Stepwise replacements in an antibody Fv against a DUF3077 domain-containing protein

The target was a DUF3077 domain-containing protein from a Candidatus Competibacteraceae bacterium.

Target sequence: MTDHSNSNPGRKPVAEMPLPPTQEPGCGDLHQARITLEHELGLAQHASRSAVDILQQALYLMQQIESGNKPTKLLSTVADHIRSALALLDNEVTRD

Starting Fv, numbered sequentially along each chain: VH: EVQLQQSGPELVKPGASVKMSCKASGYTLTVQELHWVKQKPGQGLEWIGYIVILPGFAKYNEKFKGKATLTSDKSSSTAYMELSSLTSEDSAVYYCARLHKYNYWGQGTLVTVSA VL: DIVMTQSPATLSVTPGDRVSLSCRASQSVSNNLHWYRQKSHESPRLLIKYASLLESGIPSRFSGSGSGSDFTLSINSVEPEDVGVYYCQNDYGNPYTFGSGTKLEIK

Predicted complex (target, then binder):
Amino acid sequence: MTDHSNSNPGRKPVAEMPLPPTQEPGCGDLHQARITLEHELGLAQHASRSAVDILQQALYLMQQIESGNKPTKLLSTVADHIRSALALLDNEVTRD
Amino acid sequence: EVQLQQSGPELVKPGASVKMSCKASGYTLTVQELHWVKQKPGQGLEWIGYIVILPGFAKYNEKFKGKATLTSDKSSSTAYMELSSLTSEDSAVYYCARLHKYNYWGQGTLVTVSA
Amino acid sequence: DIVMTQSPATLSVTPGDRVSLSCRASQSVSNNLHWYRQKSHESPRLLIKYASLLESGIPSRFSGSGSGSDFTLSINSVEPEDVGVYYCQNDYGNPYTFGSGTKLEIK
Repeated sequence: MTDHSNSNPGRKPVAEMPLPPTQEPGCGDLHQARITLEHELGLAQHASRSAVDILQQALYLMQQIESGNKPTKLLSTVADHIRSALALLDNEVTRD
Repeated sequence: EVQLQQSGPELVKPGASVKMSCKASGYTLTVQELHWVKQKPGQGLEWIGYIVILPGFAKYNEKFKGKATLTSDKSSSTAYMELSSLTSEDSAVYYCARLHKYNYWGQGTLVTVSA
Repeated sequence: DIVMTQSPATLSVTPGDRVSLSCRASQSVSNNLHWYRQKSHESPRLLIKYASLLESGIPSRFSGSGSGSDFTLSINSVEPEDVGVYYCQNDYGNPYTFGSGTKLEIK
């Protein structure tokens, strides 16, 4: 006896996990879901690594400005680094 | 149909420098990584590094530190690569590309180093 | 650097053949492995991303499999337009590295 009911119907639920009504996950469907998750994880991990690198450069520049080793006009460059790191973490892209 | 437009071919002498450009047509690249890749004639591909145009942040393959310099001009949304102290080993096509979420390659810039 | 080893170096086939191209990484790259085709006088074009995800606009005769250090690109019925050099590329390590390529040609 397979439970093809989804989570809401008044049919008796299976004591174990119910199966979807007309869509059953096959090996191929689970394979595609895993690939999609790995793709999204890969993108997120890359974005995080890049953002950290950019923020470390921003911090370095700020420390140099505070110590007087670099001119205060570079504060706009610090802001640009922070803006870029935030954009990477928000996963923004040009929408043309 | 996003295109990365690269500057034209360069014929240069050993010991000189060359600077090439890369710019997106039809939209502005500011916060995306723009990668550079070398291909010697009849050979495979080597990753040089990337730049993010807005801050001018660059990351390099260690092999190319001292050879390649990546810069940007955020007002024109243009990335540049300069190759210094050219030798015959630098004769190649140089591509700019986006590689992660989107994958687009420029048409390449041919650099020929000839005495 | 992670070395990407491709085999065979050259593959001569007849249109309609099923072919498989191998890429081995010198250490695990997880699924951070991508396949490109470069036709003569053209820029590389992405075919498969993250080992097995078909890029938009690429014909369904192309497929990818594998994970970790052993990867395969398959073409289930080669067409004459598939002539070119196929590269695998990892973006797991630093630097990114490409394989040496497999040249696909028609007999």

Every structure and binding outcome described here was predicted by computation, and none was measured.

Step 1 applied VH T28Y/F57W and VL Y50V to the starting template, and the variant scored far below it. The model could no longer place the Fv with confidence. VH F57, in CDR-H2, had rested against target D53, I54, Q57 and H81, and VL Y50, in CDR-L2, against target H39 and G42, while VH T28 had no steady partner. Enlarging one contacting ring or removing the other could have spoiled the fit, but the effects were not separable.

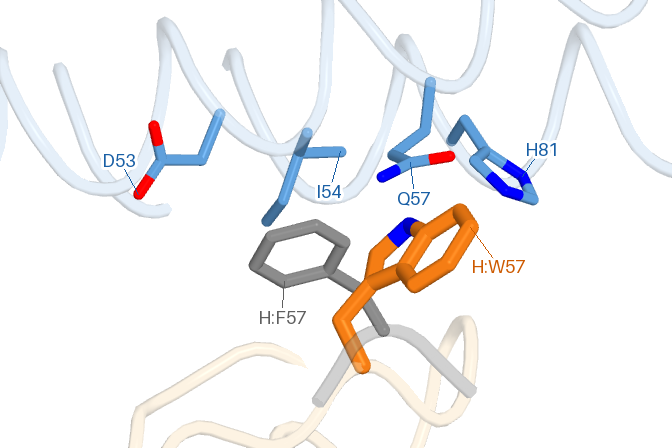
VH F57W with target D53, I54, Q57 and H81, showing the old side chain in gray, the new one in orange and target residues in blue. Throughout, dashed lines are the polar contacts of just the one model drawn; the text goes by what most predictions agree on, which may be fewer bonds.

Step 2 tested VH Y50H, and the modelled interface deteriorated. This CDR-H2 tyrosine had only grazed target S50, and histidine made no steady contact. Nearby, VH L54 gained a backbone hydrogen bond to target S84 but lost its packing on target R83. The larger ring may have supported the loop in a way its sparse target contact did not reveal.

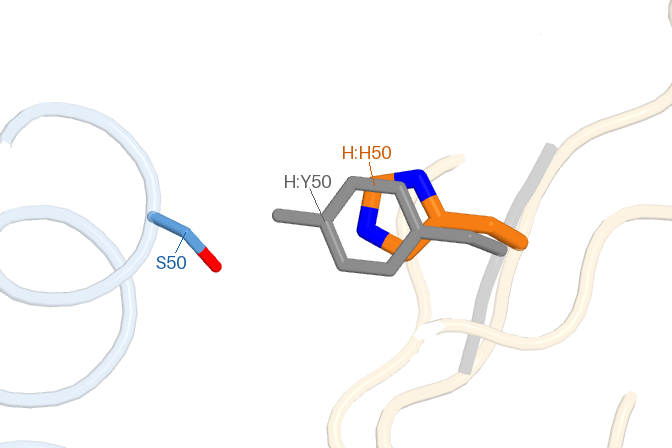
VH Y50H beside target S50.

Step 3 combined VH Y50N with VL Y96W. The variant was far less likely to bind, by the model, and had no reliable placement. The two tyrosines had merely brushed the target, VH Y50 at S50 and VL Y96, in CDR-L3, at H46. Such light contacts did not explain so large a loss.

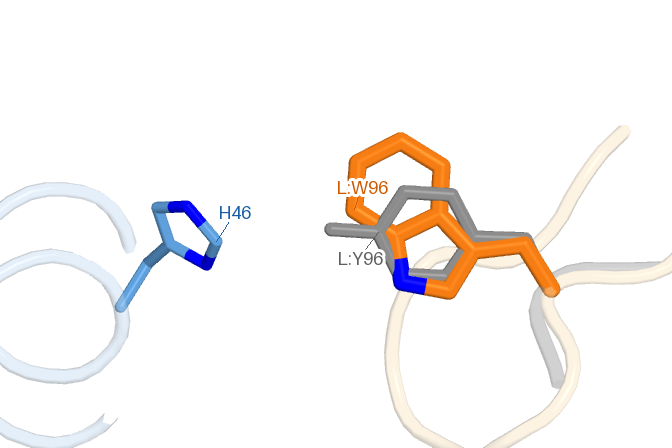
VL Y96W near target H46, with the variant laid onto the earlier design's pose.

In step 4, VL S52A, the modelled interface improved. The CDR-L2 serine had no steady target contact, whereas alanine packed against target I35. Removing the hydroxyl probably gave the isoleucine a more suitable, nonpolar neighbor. Elsewhere, VH L54 picked up packing on target S84, and VH K101 a hydrogen bond to the backbone of target T94. This variant became the template.

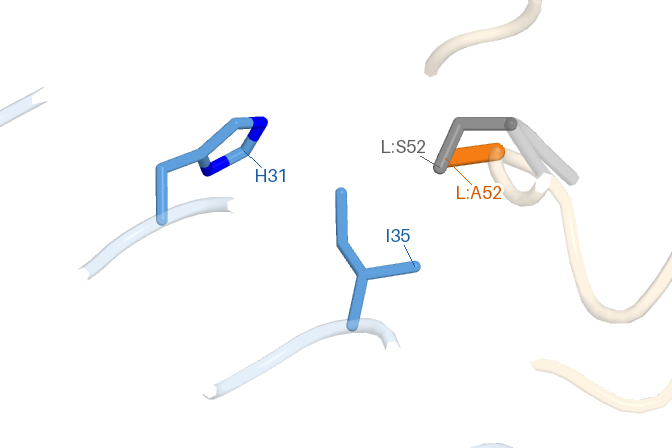
VL S52A with target H31 and I35.

Step 5 introduced VL G93S, which scored level with the template. Neither residue at this CDR-L3 position engaged the target steadily. VH K101 gained a hydrogen bond to target T94, while VH L54 lost its packing on target S84. Serine appeared to be tolerated, but it was not carried forward from this step.

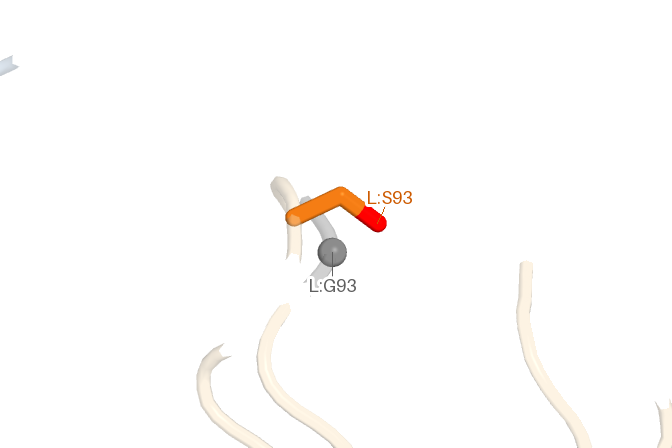
VL G93S, with no target residue close enough to be drawn.

With VH F57M in step 6, the modelled interface deteriorated sharply, leaving no dependable pose. In the template, the phenylalanine lay against target D53, I54 and Q57. Methionine is also hydrophobic, but it is flexible and lacks a flat face. Because this replacement came alone, it suggested that the site needed the shape of the ring as well as its nonpolar character.

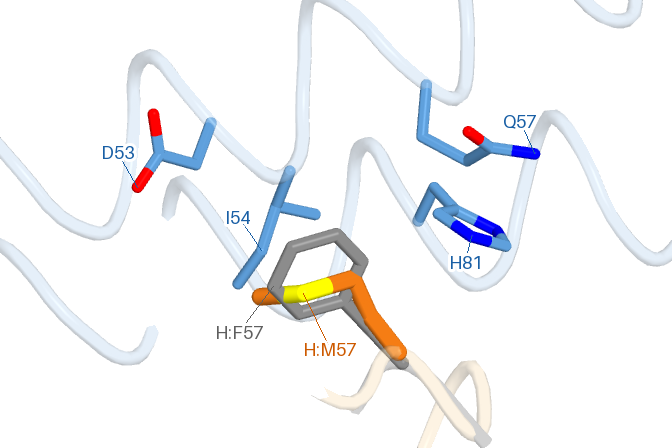
VH F57M with target D53, I54, Q57 and H81, the variant laid onto the earlier design's pose.

Step 7 paired VH V31G with VL N31G and scored far below the template. The valine in CDR-H1 had packed on target A87, and the asparagine in CDR-L1 had hydrogen-bonded to target E38. With both side chains gone, the model found no convincing arrangement. Lost contacts or looser loops could have been responsible.

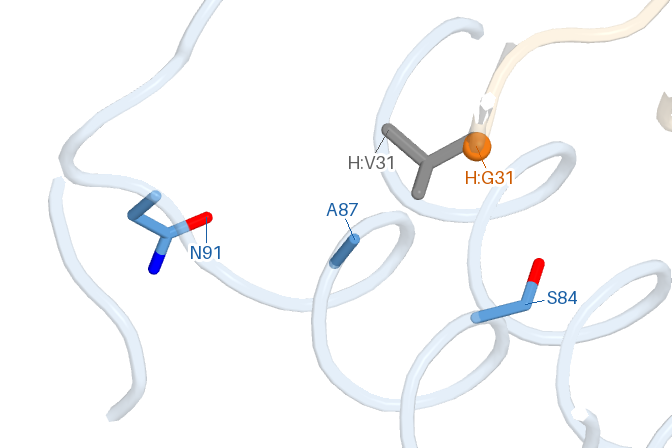
VH V31G with target S84, A87 and N91.

Step 8 tested VL Y50F/Y96Q, which was less likely to bind, by the model. VL F50 kept the tyrosine's packing on target H39, G42 and L43, while VL Q96 lost the faint contact with target H46. The contacts changed too little to explain the decline, and neither replacement could be singled out.

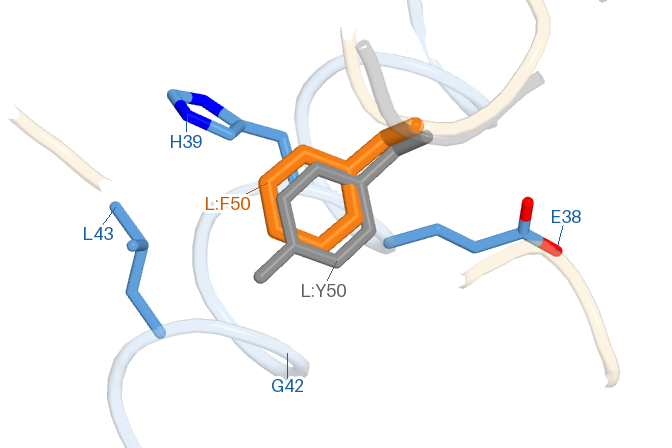
VL Y50F with target E38, H39, G42 and L43.

Step 9 made the replacement VH Y50Q, and the variant scored far below the template, with its position on the target uncertain. The tyrosine had only skimmed target S50 and D53. Glutamine could still offer hydrogen bonds, so, taken with the histidine result, this pointed to a need for the ring's bulk, perhaps to brace neighboring residues.

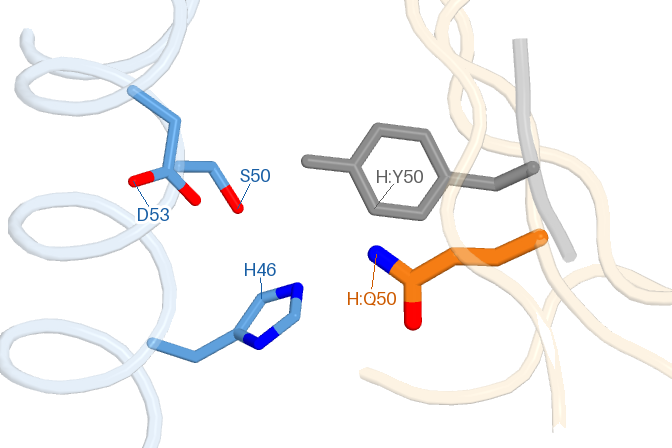
VH Y50Q with target H46, S50 and D53.

For step 10, VH V52S/K101R with VL Y96F, the modelled interface deteriorated severely and no trustworthy pose emerged. VH K101, in CDR-H3, had packed on target L43 and E92 and hydrogen-bonded to the backbone of target T94. Arginine kept the charge but has a broader tip that may not have fitted. However, VH V52 had lightly touched target I54 and S84, and VL Y96 target H46, so the cause remained open.

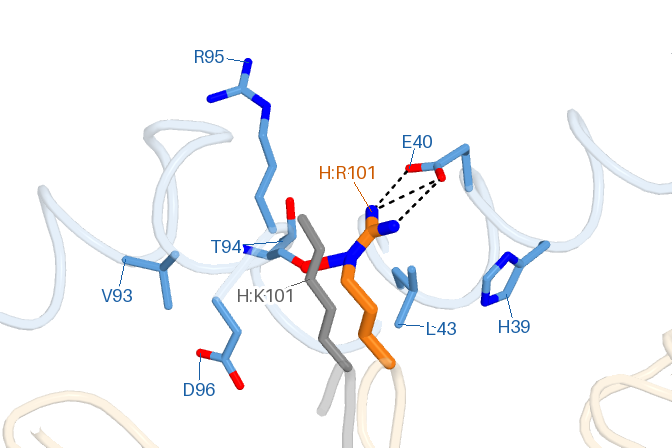
VH K101R with target H39, E40, L43 and V93 through D96.

Step 11 brought in VL N31S/L53F, and the variant scored above the template. VL F53, in CDR-L2, kept the leucine's packing on target I35 and H39 and extended it to T36. VL S31 only grazed target E38, giving up the asparagine's hydrogen bond, and VH L54 lost its packing on target S84. The broader ring plausibly outweighed these losses, although it was not tested alone. Both replacements entered the template.

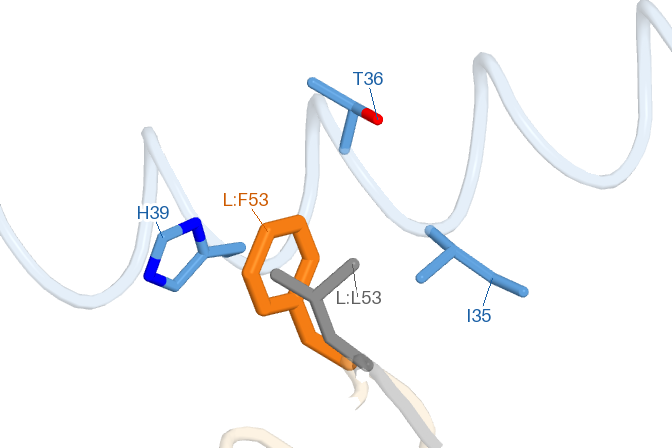
VL L53F with target I35, T36 and H39.

Step 12 combined VH E33L/L54G with VL F53K. By the model, it was far less likely to bind, and the Fv had no settled placement. VH E33, in CDR-H1, had hydrogen-bonded to target H46 and S50, which a leucine side chain cannot do. Glycine removed the side chain at VH 54 that had met target D80 and R83, and lysine put a charge where VL F53 had covered target I35, T36 and H39. Any of these could have contributed.

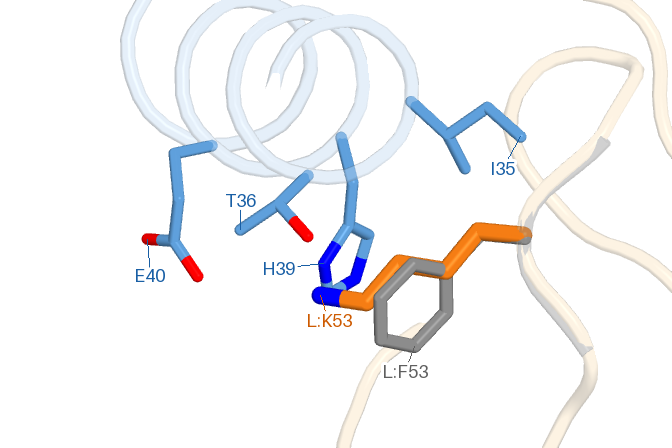
VL F53K with target I35, T36, H39 and E40, the variant laid onto the earlier design's pose.

Step 13 applied VL F53Y/G93S/Y96Q, and the modelled interface improved. VL Y53 stayed on target I35 and H39 but no longer packed on T36. In CDR-L3, VL S93 now brushed target R49, and VL Q96 brushed both H46 and R49. VH H100 traded its hydrogen bond to target H46 for one to the backbone of target L43. VH K59 gained packing on target D53 and VL S31 on target E38, while VH E33 lost packing on target H46 and VH K74 its salt bridge to target D80.

The gain may have come from this wider resettling. VL G93S alone had been neutral, and VL Y96Q had been part of a poorer pair, so no single replacement could take the credit. All three were carried into the template.

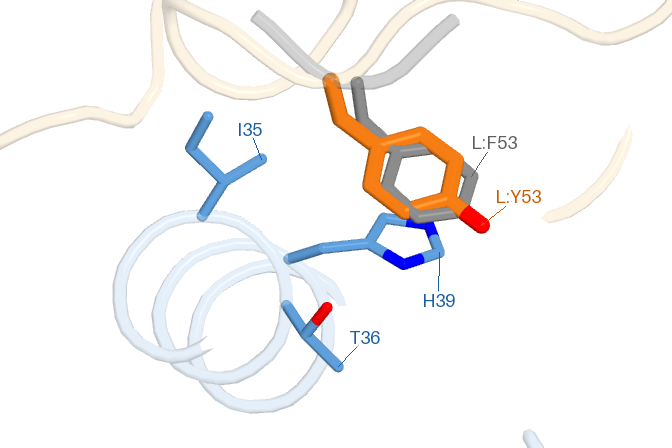
VL F53Y with target I35, T36 and H39.

Step 14, VH H100Y with VL A52I/D91E, scored far below the template. VH H100, in CDR-H3, had packed on target L43, H46 and A47 and hydrogen-bonded to the L43 backbone, but tyrosine kept only the H46 packing. VL I52 reached target E38 as well as I35. VL E91 preserved the aspartate's contacts, including a hydrogen bond to target H46 and a salt bridge to target R49, yet nearby VL N94 lost its hold on R49. VH E33 regained packing on target H46, and VH K74 its salt bridge to target D80. Three larger side chains may have disturbed the central fit more than these peripheral and other gains could offset.

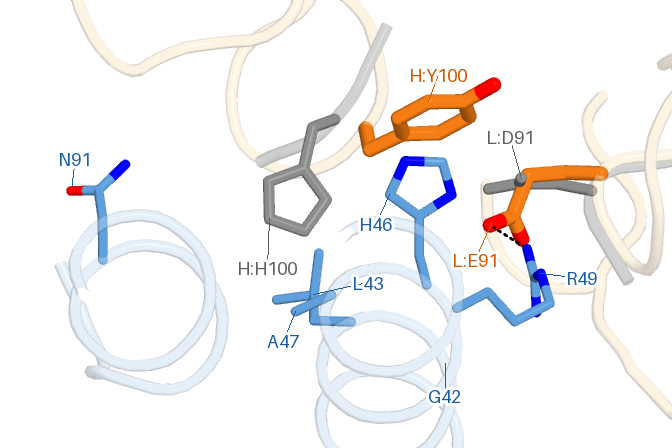
VH H100Y and VL D91E with target G42, L43, H46, A47, R49 and N91.

In step 15, VH E33L with VL S31N/Y53K, the modelled interface deteriorated greatly and the pose became unreliable. VH E33 had hydrogen-bonded to target H46 and S50 and packed on L88. VL S31 had by now formed a hydrogen bond to target E38, and VL Y53 had covered target I35 and H39. Since asparagine at VL 31 had been compatible with earlier templates, suspicion fell on the two replacements shared with step 12, without separating them.

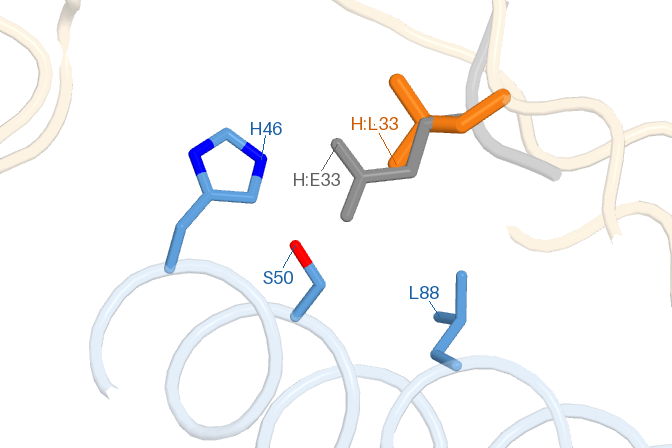
VH E33L with target H46, S50 and L88, the variant laid onto the earlier design's pose.

Step 16 tested VH Y50E/P55K/R98K, which was far less likely to bind, by the model. No credible complex was obtained. VH P55 had sat against target D80, H81 and S84, and lysine may have removed both that compact fit and a constraint on CDR-H2. Glutamate at VH 50 replaced a ring that had skimmed target S50, D53 and I54, possibly bringing like charges together at D53. VH R98 had no steady target contact.

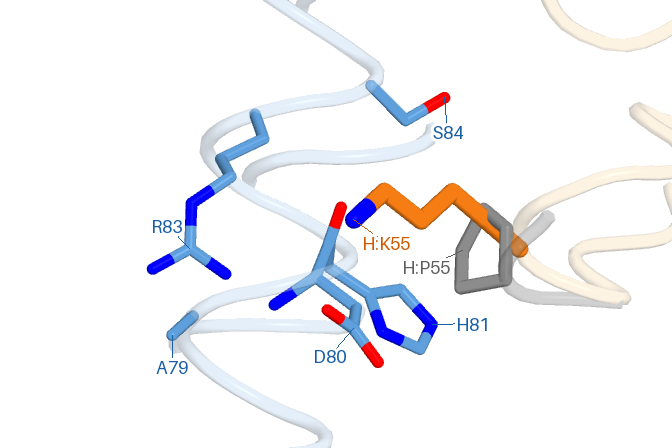
VH P55K with target A79, D80, H81, R83 and S84, the variant laid onto the earlier design's pose.

Step 17 tested VH Y50N alone, and it scored far below the template, without a well-defined pose. The tyrosine's contacts with target S50, D53 and I54 had again been marginal. Like histidine and glutamine, asparagine is smaller and more polar, which fitted the inference that this ring had a supporting role.

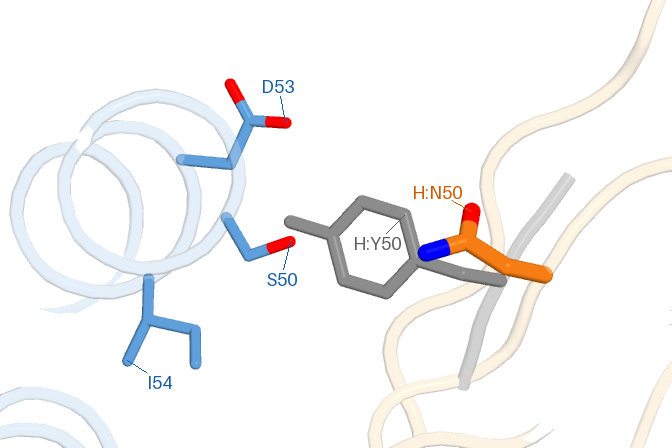
VH Y50N with target S50, D53 and I54.

The best design overall came from step 13 and differed from the start by VL N31S/S52A/L53Y/G93S/Y96Q. It scored far above the starting Fv and had a confidently predicted interface.

Final Fv: VH: EVQLQQSGPELVKPGASVKMSCKASGYTLTVQELHWVKQKPGQGLEWIGYIVILPGFAKYNEKFKGKATLTSDKSSSTAYMELSSLTSEDSAVYYCARLHKYNYWGQGTLVTVSA VL: DIVMTQSPATLSVTPGDRVSLSCRASQSVSSNLHWYRQKSHESPRLLIKYAAYLESGIPSRFSGSGSGSDFTLSINSVEPEDVGVYYCQNDYSNPQTFGSGTKLEIK

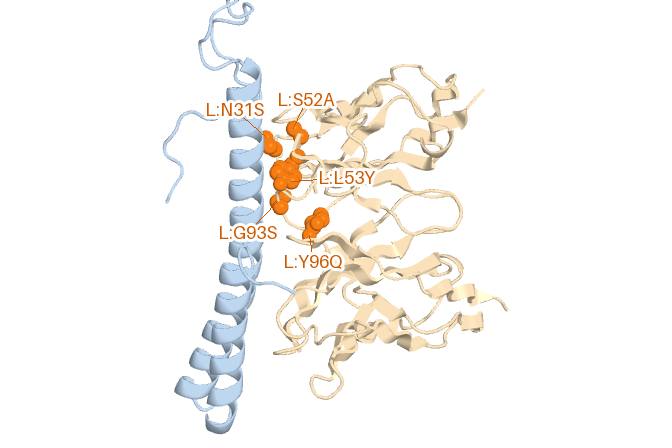
The whole final complex, with the target in pale blue, the binder in pale orange and side chains that differ from the start as orange spheres.

The predictions favored a binder that met this largely helical surface with close packing around a polar center. At target I35 and H39, they favored a small nonpolar residue at VL 52 and an aromatic ring at VL 53, though the ring's benefit was seen only in combinations. VL Y50 covered target H39, G42 and L43 and hydrogen-bonded to the G42 backbone. On the VH side, F57 lay on target D53, I54, Q57 and H81, P55 on target D80, H81 and S84, and V31 on target A87.

The favored polar arrangement placed acidic side chains at VH 33, for target H46 and S50, and at VL 91, for target H46 and R49. VL N94 also hydrogen-bonded to target R49, and VH H100 fitted against target L43, H46 and A47. Around these, VH K59 formed a salt bridge with target D53, while VL S31 and N32 hydrogen-bonded to target E38 and Q45, respectively.

The clearest changes to avoid, by the model, were methionine in place of VH F57 and smaller polar residues in place of VH Y50, even though that tyrosine scarcely reached the target. Leucine at VH 33, lysine at VH 55 or VL 53, and tyrosine at VH 100 were also disfavored, but only in combinations, so their individual costs remained uncertain.